# Substitutions in a minibinder against cytidylate kinase

A helical tyrosine stands out on this surface of cytidylate kinase, offering both an aromatic ring and a hydroxyl group. Nonpolar side chains lie beside it, with charged residues and loops around them. The binder facing it is a three-helix protein of 67 residues. All structures and outcomes here are computed rather than measured, and real binding may differ.

Target sequence: MKNVICISGQPACGTSTAAKIVAEKLGLEYFSPGQYFKKHSSGKETESAIAVWKTEKGSSSKFHNDIDRLQSDVAEKGSVVIDGKLSIRMVKNADLKVWLKANIHKRAKRVAKRDSINPESALAKLKEKEDLERKNWKKIYGFDYFEQEKEADLVVDNTELSSEETAQKILEFWENKAERI

Starting binder: NLYALAQQPGTPEQEKQYRKLFGMEFLKWQSEEANKRIDKIKDPKLKEKIRADHKEFIKEFEEQIKQ

Structure prediction before any mutation:
């Protein structure tokens, strides 16, 4: 077992925060293809995924394929938590695949707080991000990335959970899995 | 630049140059992000273990890029 944990999920499910907690608690490397994607396209880590997808580069299959190759190389080294929206499908050697989900209105509320915008704008922004990601990745990869829920070893609905509580559920599942191996 | 190279199908030489630049940019970014997180770790033994493992990850990846 190479200690490879993939954490994917719906937008605004606190995936990055939970993945960082898991990586620290287990002493693993942390990698985020999505944060790299946003930084690489704009030079800023805080650039919206929507803005990136509207650029020609952000929608090109070559750029996405190069990020996929990078992700595979990272996973082959092992001892890593990969926080990537496509990681469950794309990382073949993952020892644990986790899908995070939450009620869309709760996710919109998280967006509203994070971005200091009203709830209606947050919901619209979230729906636009989901629509763009699902459509563009379906064009590039031939599947709807929400389908990865069916491929996960663990699905966590974190509608009523903090990022710490979400991470704890992942850690408990990992520890039980590691004891059986 | 990385954006320009990524947007064009290239010759084999251009593709090799792109992959090298892509790898070096990743290493810079990953090292910066990892060190920010490692610096915040309170447990000194865990911090040093993660830092050592991170340095080994960077070294092995860099060797792969140089081929």
């Amino acid at each position: 077992m190479k200690n490879v944990i993939c954490i994917s999920g719906q937008p605004a499910c606190g995936t990055s925060t939970a993945a960082k907690i898991v990586a620290e608690k287990l002493g693993l490397e942390y990698f985020s293809p999505g944060q790299y994607f946003k930084k690489h396209s704009s030079g800023k880590e805080t650039e919206s995924a929507i803005a990136v997808w509207k650029t020609e580069k952000g929608s090109s299959s070559k750029f996405h394929n190069d990020i996929d190759r990078l992700q595979s190389d990272v996973a082959e080294k092992g001892s890593v938590v990969i926080d990537g929206k496509l990681s469950i499908r794309m990382v073949k050697n993952a020892d644990l695949k986790v899908w995070l989900k939450a009620n869309i209105h709760k996710r919109a509320k998280r967006v509203a707080k994070r971005d200091s915008i009203n709830p209606e704008s947050a919901l619209a922004k979230l729906k636009e991000k989901e629509d763009l990601e699902r459509k563009n990745w379906k064009k590039i990869y031939g599947f709807d990335y929400f389908e990865q829920e069916k491929e996960a070893d663990l699905v966590v609905d974190n509608t009523e959970l903090s990022s710490e509580e979400t991470a704890q559920k992942i850690l408990e599942f990992w520890e039980n899995k590691a004891e059986r191996i | 630049n990385l954006y320009a190279l990524a947007q064009q199908p290239g010759t084999p030489e251009q593709e090799k140059q792109y992959r090298k630049l892509f790898g070096m940019e990743f290493l810079k970014w990953q090292s910066e992000e990892a060190n920010k997180r490692i610096d915040k770790i309170k447990d000194p033994k865990l911090k040093e273990k993660i830092r050592a493992d991170h340095k080994e990850f960077i070294k092995e990846f860099e060797e792969q890029i140089k081929q």

The tyrosine is the target's Tyr36, which forms a hydrophobic patch with Phe31, Leu70 and Val74. The binder covers it with Phe22, Phe26 and Trp29 from helix 2, and Phe57 and Phe61 from helix 3.

## Phe26Pro

Phe26Pro, in binder helix 2, brings a large predicted loss against the starting design. The phenylalanine rests against target Phe31, Tyr36, Leu70 and Val74, whereas the proline variant cannot be placed reliably. Proline removes the ring and lacks the backbone NH that a helix uses, so both packing and helix probably suffer. Phe26 stays.

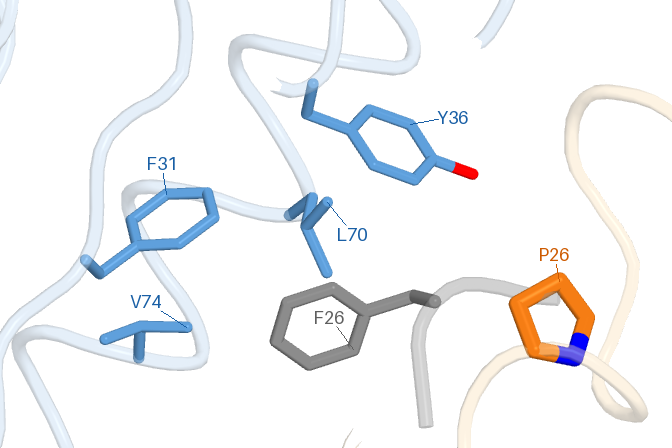
Phe26Pro laid onto the earlier pose, with the old side chain gray, the new one orange, and target Phe31, Tyr36, Leu70 and Val74 blue. These views use one predicted model apiece and draw its polar contacts as dashes; the description keeps to bonds found in a majority of the models.

## Asp53Asn

With Asp53Asn in helix 3, predicted affinity is much higher. Aspartate only grazes target Gly27, while asparagine hydrogen-bonds to the backbone of target Ser79. The two are similar in size, but the amide can donate a hydrogen bond and carries no charge to bury, which plausibly suits this loop. Elsewhere, binder Glu25 gains a salt bridge to target Lys39. This becomes the best design so far.

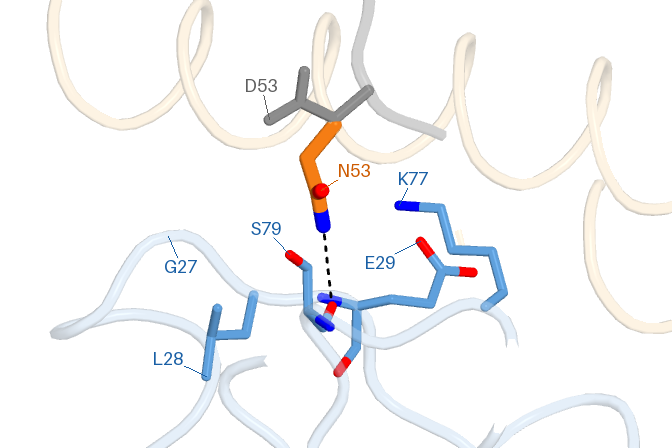
Asp53Asn with target Gly27, Leu28, Glu29, Lys77 and Ser79.

## Trp29Leu

Trp29Leu, in helix 2, comes out behind in the prediction and is dropped. Tryptophan spans target Phe31, Gln35, Tyr36 and Lys39, but leucine reaches only Gln35. Being hydrophobic is apparently not enough here, since a short branched side chain cannot cover the surface that a flat ring does.

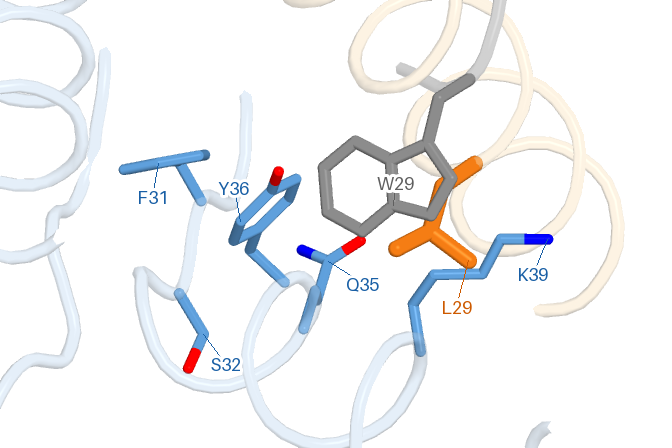
Trp29Leu with target Phe31, Ser32, Gln35, Tyr36 and Lys39.

## Arg19Glu and Ile41Lys

Arg19Glu in helix 2 and Ile41Lys in the following loop leave predicted binding about unchanged. Arg19 sits near the like-charged target Arg69, and glutamate makes no lasting contact in its place. Lys41 keeps isoleucine's contact with target Glu24 and adds a salt bridge. Both changes look favorable, but the bridge from binder Glu25 to target Lys39 disappears, along with some packing, which may offset them. Neither substitution is kept.

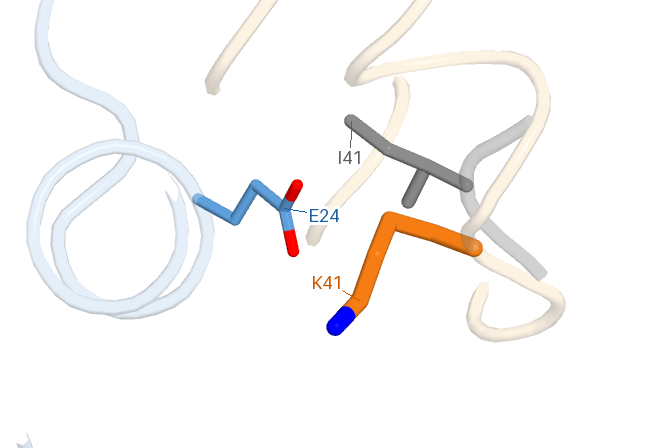
Ile41Lys with target Glu24.

## Glu15Ile and Glu25Met

Combining Glu15Ile and Glu25Met in helix 2 sharply reduces predicted binding, and both are discarded. In the best design so far, Glu15 only brushes target Lys62, while Glu25 hydrogen-bonds to target Tyr36 and pairs with Lys39. The variant has no dependable bound arrangement. Nonpolar side chains cannot make those polar interactions, but the loss cannot be assigned to either substitution alone.

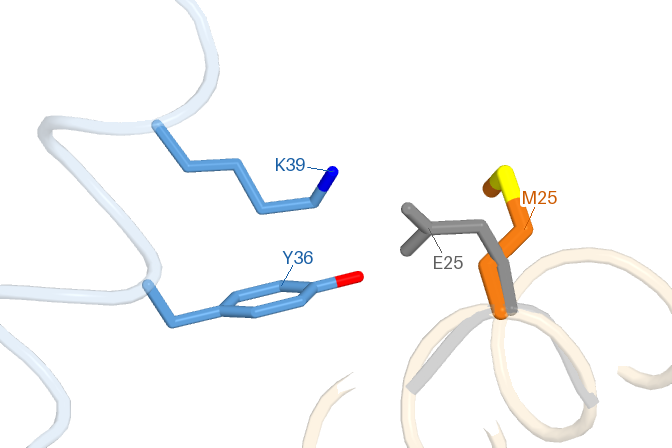
Glu25Met laid onto the earlier pose, with target Tyr36 and Lys39.

## Trp29Tyr and Ile50Ala

Trp29Tyr in helix 2 with Ile50Ala in helix 3 gives a predicted gain. Tyrosine retains contact with target Tyr36 and Lys39, trading Phe31 and Gln35 for His40. Alanine gives up isoleucine's contact with target Glu24 and scarcely reaches Gly27, and the salt bridge from binder Glu25 is lost. A ring at position 29 seems to preserve packing that leucine cannot, but the contacts do not show why the pair helps. Both substitutions are carried forward.

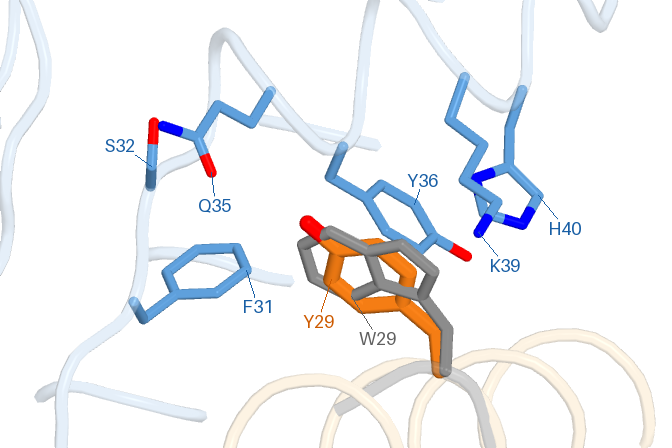
Trp29Tyr with target Phe31, Ser32, Gln35, Tyr36, Lys39 and His40.

## Phe22Met

Phe22Met, in helix 2, is level with the best design so far in the prediction. The ring lies against target Tyr36, Asp66 and Leu70, whereas methionine meets only Asp66. Those hydrophobic contacts seem to contribute less than their appearance suggests. Phe22 is retained.

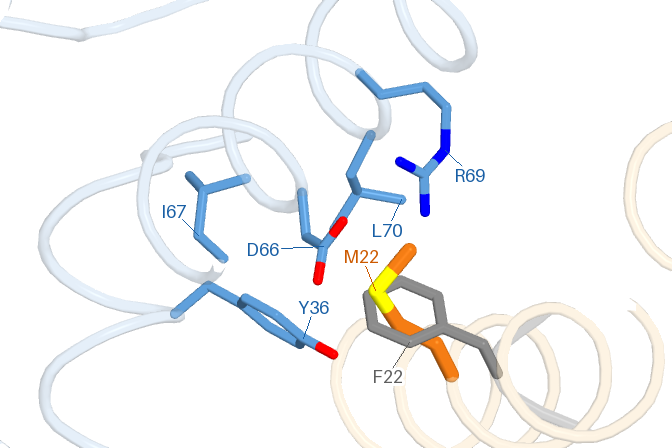
Phe22Met with target Tyr36, Asp66, Ile67, Arg69 and Leu70.

## Phe22Leu and Lys49Arg

Predicted affinity hardly moves with Phe22Leu in helix 2 and Lys49Arg in helix 3. Like methionine, leucine keeps only target Asp66. Arginine stays against target Gly27 but loses lysine's packing and backbone hydrogen bond at Leu26. The pair is not adopted, though it again suggests that position 22 accepts other sizeable nonpolar side chains.

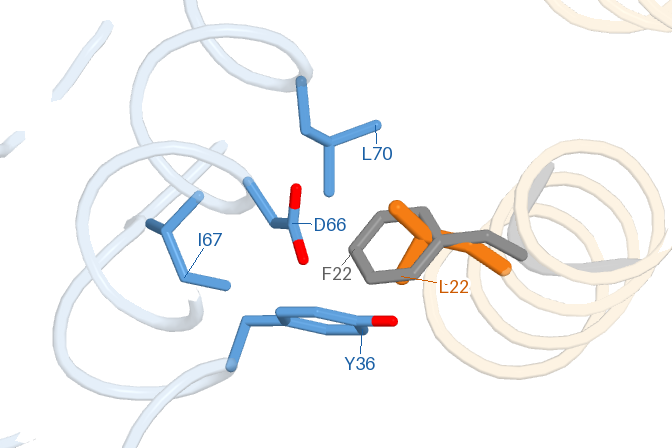
Phe22Leu with target Tyr36, Asp66, Ile67 and Leu70.

## Phe26Leu

The Phe26Leu design is far inferior by the score and is set aside. From helix 2, leucine still touches target Phe31, Tyr36 and Leu70, but it misses Val74, and the binder shifts on the target. Leucine is comfortable in helices, so backbone disruption is an unlikely cause this time. Taken with proline, the result suggests that the full ring is needed to fill this patch and seat the binder.

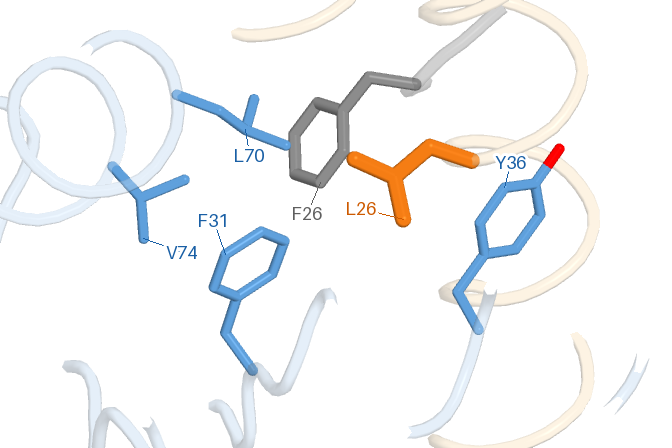
Phe26Leu with target Phe31, Tyr36, Leu70 and Val74.

## Glu56Arg

Glu56Arg, in helix 3, improves predicted binding. Glutamate has no stable partner, while arginine hydrogen-bonds to the backbone of target Lys77 and Gly78. Its long side chain ends in donors suited to carbonyl oxygens, which likely extends the hold that binder Asn53 has on this loop. Binder Tyr3 also gains hydrogen bonds to the backbone of target Lys57 and Gly58. This is now the best design so far.

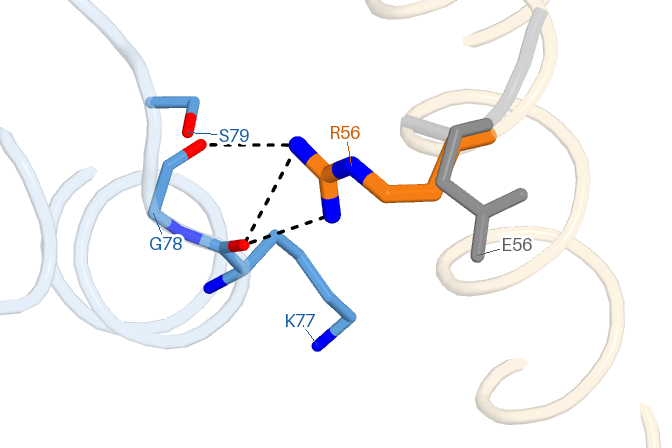
Glu56Arg with target Lys77, Gly78 and Ser79.

## Gln7Ser

Gln7Ser, in helix 1, yields no clear predicted gain or loss. Glutamine lies against target Lys57 and hydrogen-bonds to Ser60, while the shorter serine just skims Ser59. Binder Tyr3 loses its hydrogen bonds to the target backbone as well, so these helix 1 contacts appear dispensable. Gln7 remains.

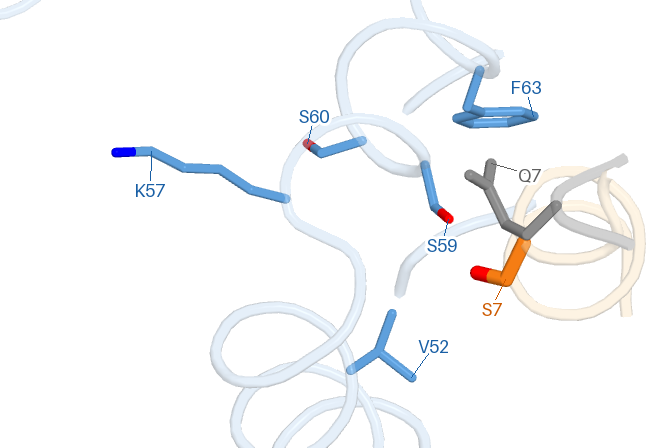
Gln7Ser with target Val52, Lys57, Ser59, Ser60 and Phe63.

## Arg37Leu and Asn53His

With Arg37Leu in helix 2 and Asn53His in helix 3, predicted affinity is much lower. Leucine keeps arginine's contact with target Tyr30 and adds Lys20, but cannot hydrogen-bond to the Leu28 backbone. Histidine leans on target Glu29 and gives up asparagine's bond to the Ser79 backbone. Either lost bond could matter, and this design cannot separate them. Neither substitution goes forward.

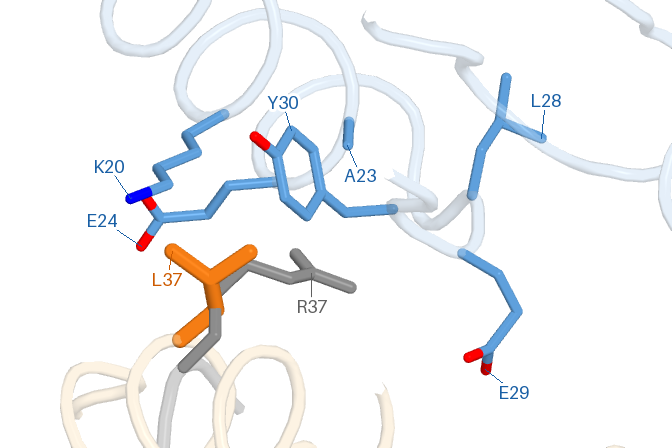
Arg37Leu with target Lys20, Ala23, Glu24, Leu28, Glu29 and Tyr30.

## Gln7Tyr

Gln7Tyr leaves predicted binding essentially unchanged and is not kept. The ring settles against target Glu56, replacing glutamine's contacts with Lys57 and Ser60. Since small, amide and aromatic side chains fare alike, this helix 1 position seems to have little preference.

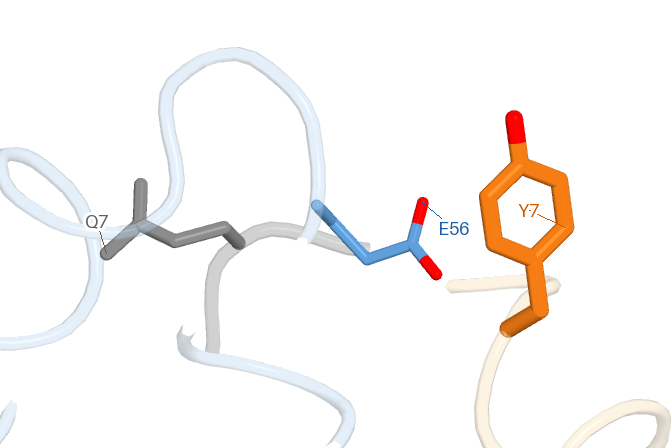
Gln7Tyr with target Glu56, the old binder laid onto the new pose.

## Arg37Met

Arg37Met, in helix 2, roughly ties with the best design so far in the prediction, so Arg37 stays. Methionine loses the hydrogen bond to target Leu28 and touches Lys20 and Tyr30, just as leucine does. That points toward Asn53His as the cause of the earlier paired loss, although leucine at position 37 is not tested alone.

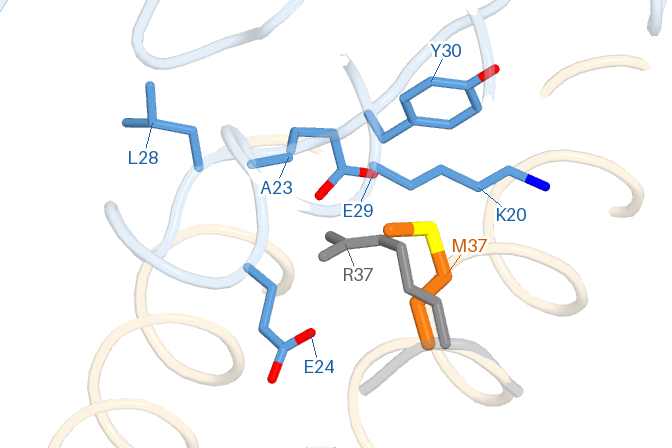
Arg37Met with target Lys20, Ala23, Glu24, Leu28, Glu29 and Tyr30.

## Tyr3Asp

For Tyr3Asp, in helix 1, predicted affinity is about the same. Tyrosine contacts target Lys57, Gly58 and Phe63 and hydrogen-bonds to the backbone of the first two. Aspartate replaces all this with a salt bridge to Lys57. The bridge may compensate, or this end of the interface may contribute little. The substitution is not adopted.

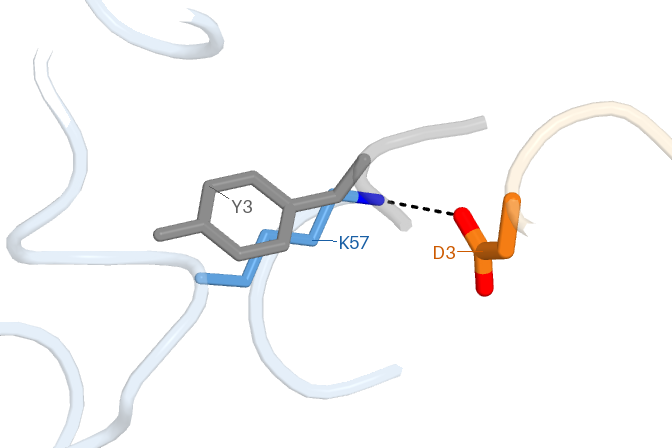
Tyr3Asp with target Lys57, the old binder laid onto the new pose.

## The best design and what the target favors

The best design overall carries Trp29Tyr, Ile50Ala, Asp53Asn and Glu56Arg. It comes out far ahead of the start in the prediction, and its interface is modelled with confidence.

Final binder: NLYALAQQPGTPEQEKQYRKLFGMEFLKYQSEEANKRIDKIKDPKLKEKARANHKRFIKEFEEQIKQ

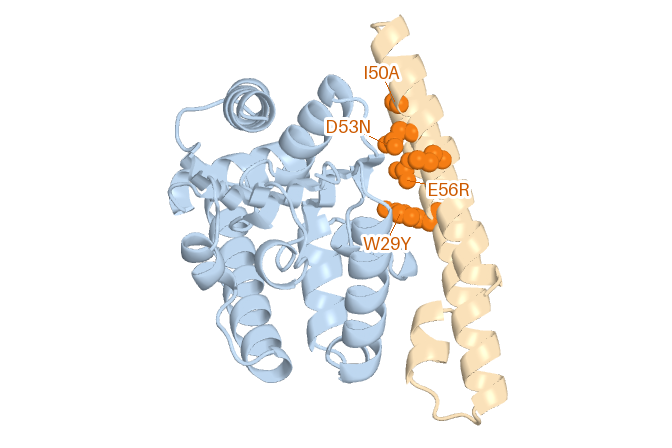
The final complex, with the target pale blue, the binder pale orange, and side chains that differ from the start as orange spheres.

The predictions favor an aromatic center flanked by hydrogen bonds to the target's backbone. Binder position 26 prefers phenylalanine, reaching across target Phe31, Tyr36, Leu70 and Val74, and position 29 prefers a ring, tyrosine or tryptophan, against target Tyr36 and Lys39. Along target Lys77 to Ser79, hydrogen-bond donors do better than acids: asparagine at binder position 53 and arginine at 56.

Binder positions 3, 7, 22 and 37 tolerate the replacements tried. The predictions argue against proline or leucine at 26 and leucine at 29. With less certainty about the individual residues, they also disfavor histidine at 53 and making Glu15 and Glu25 nonpolar together.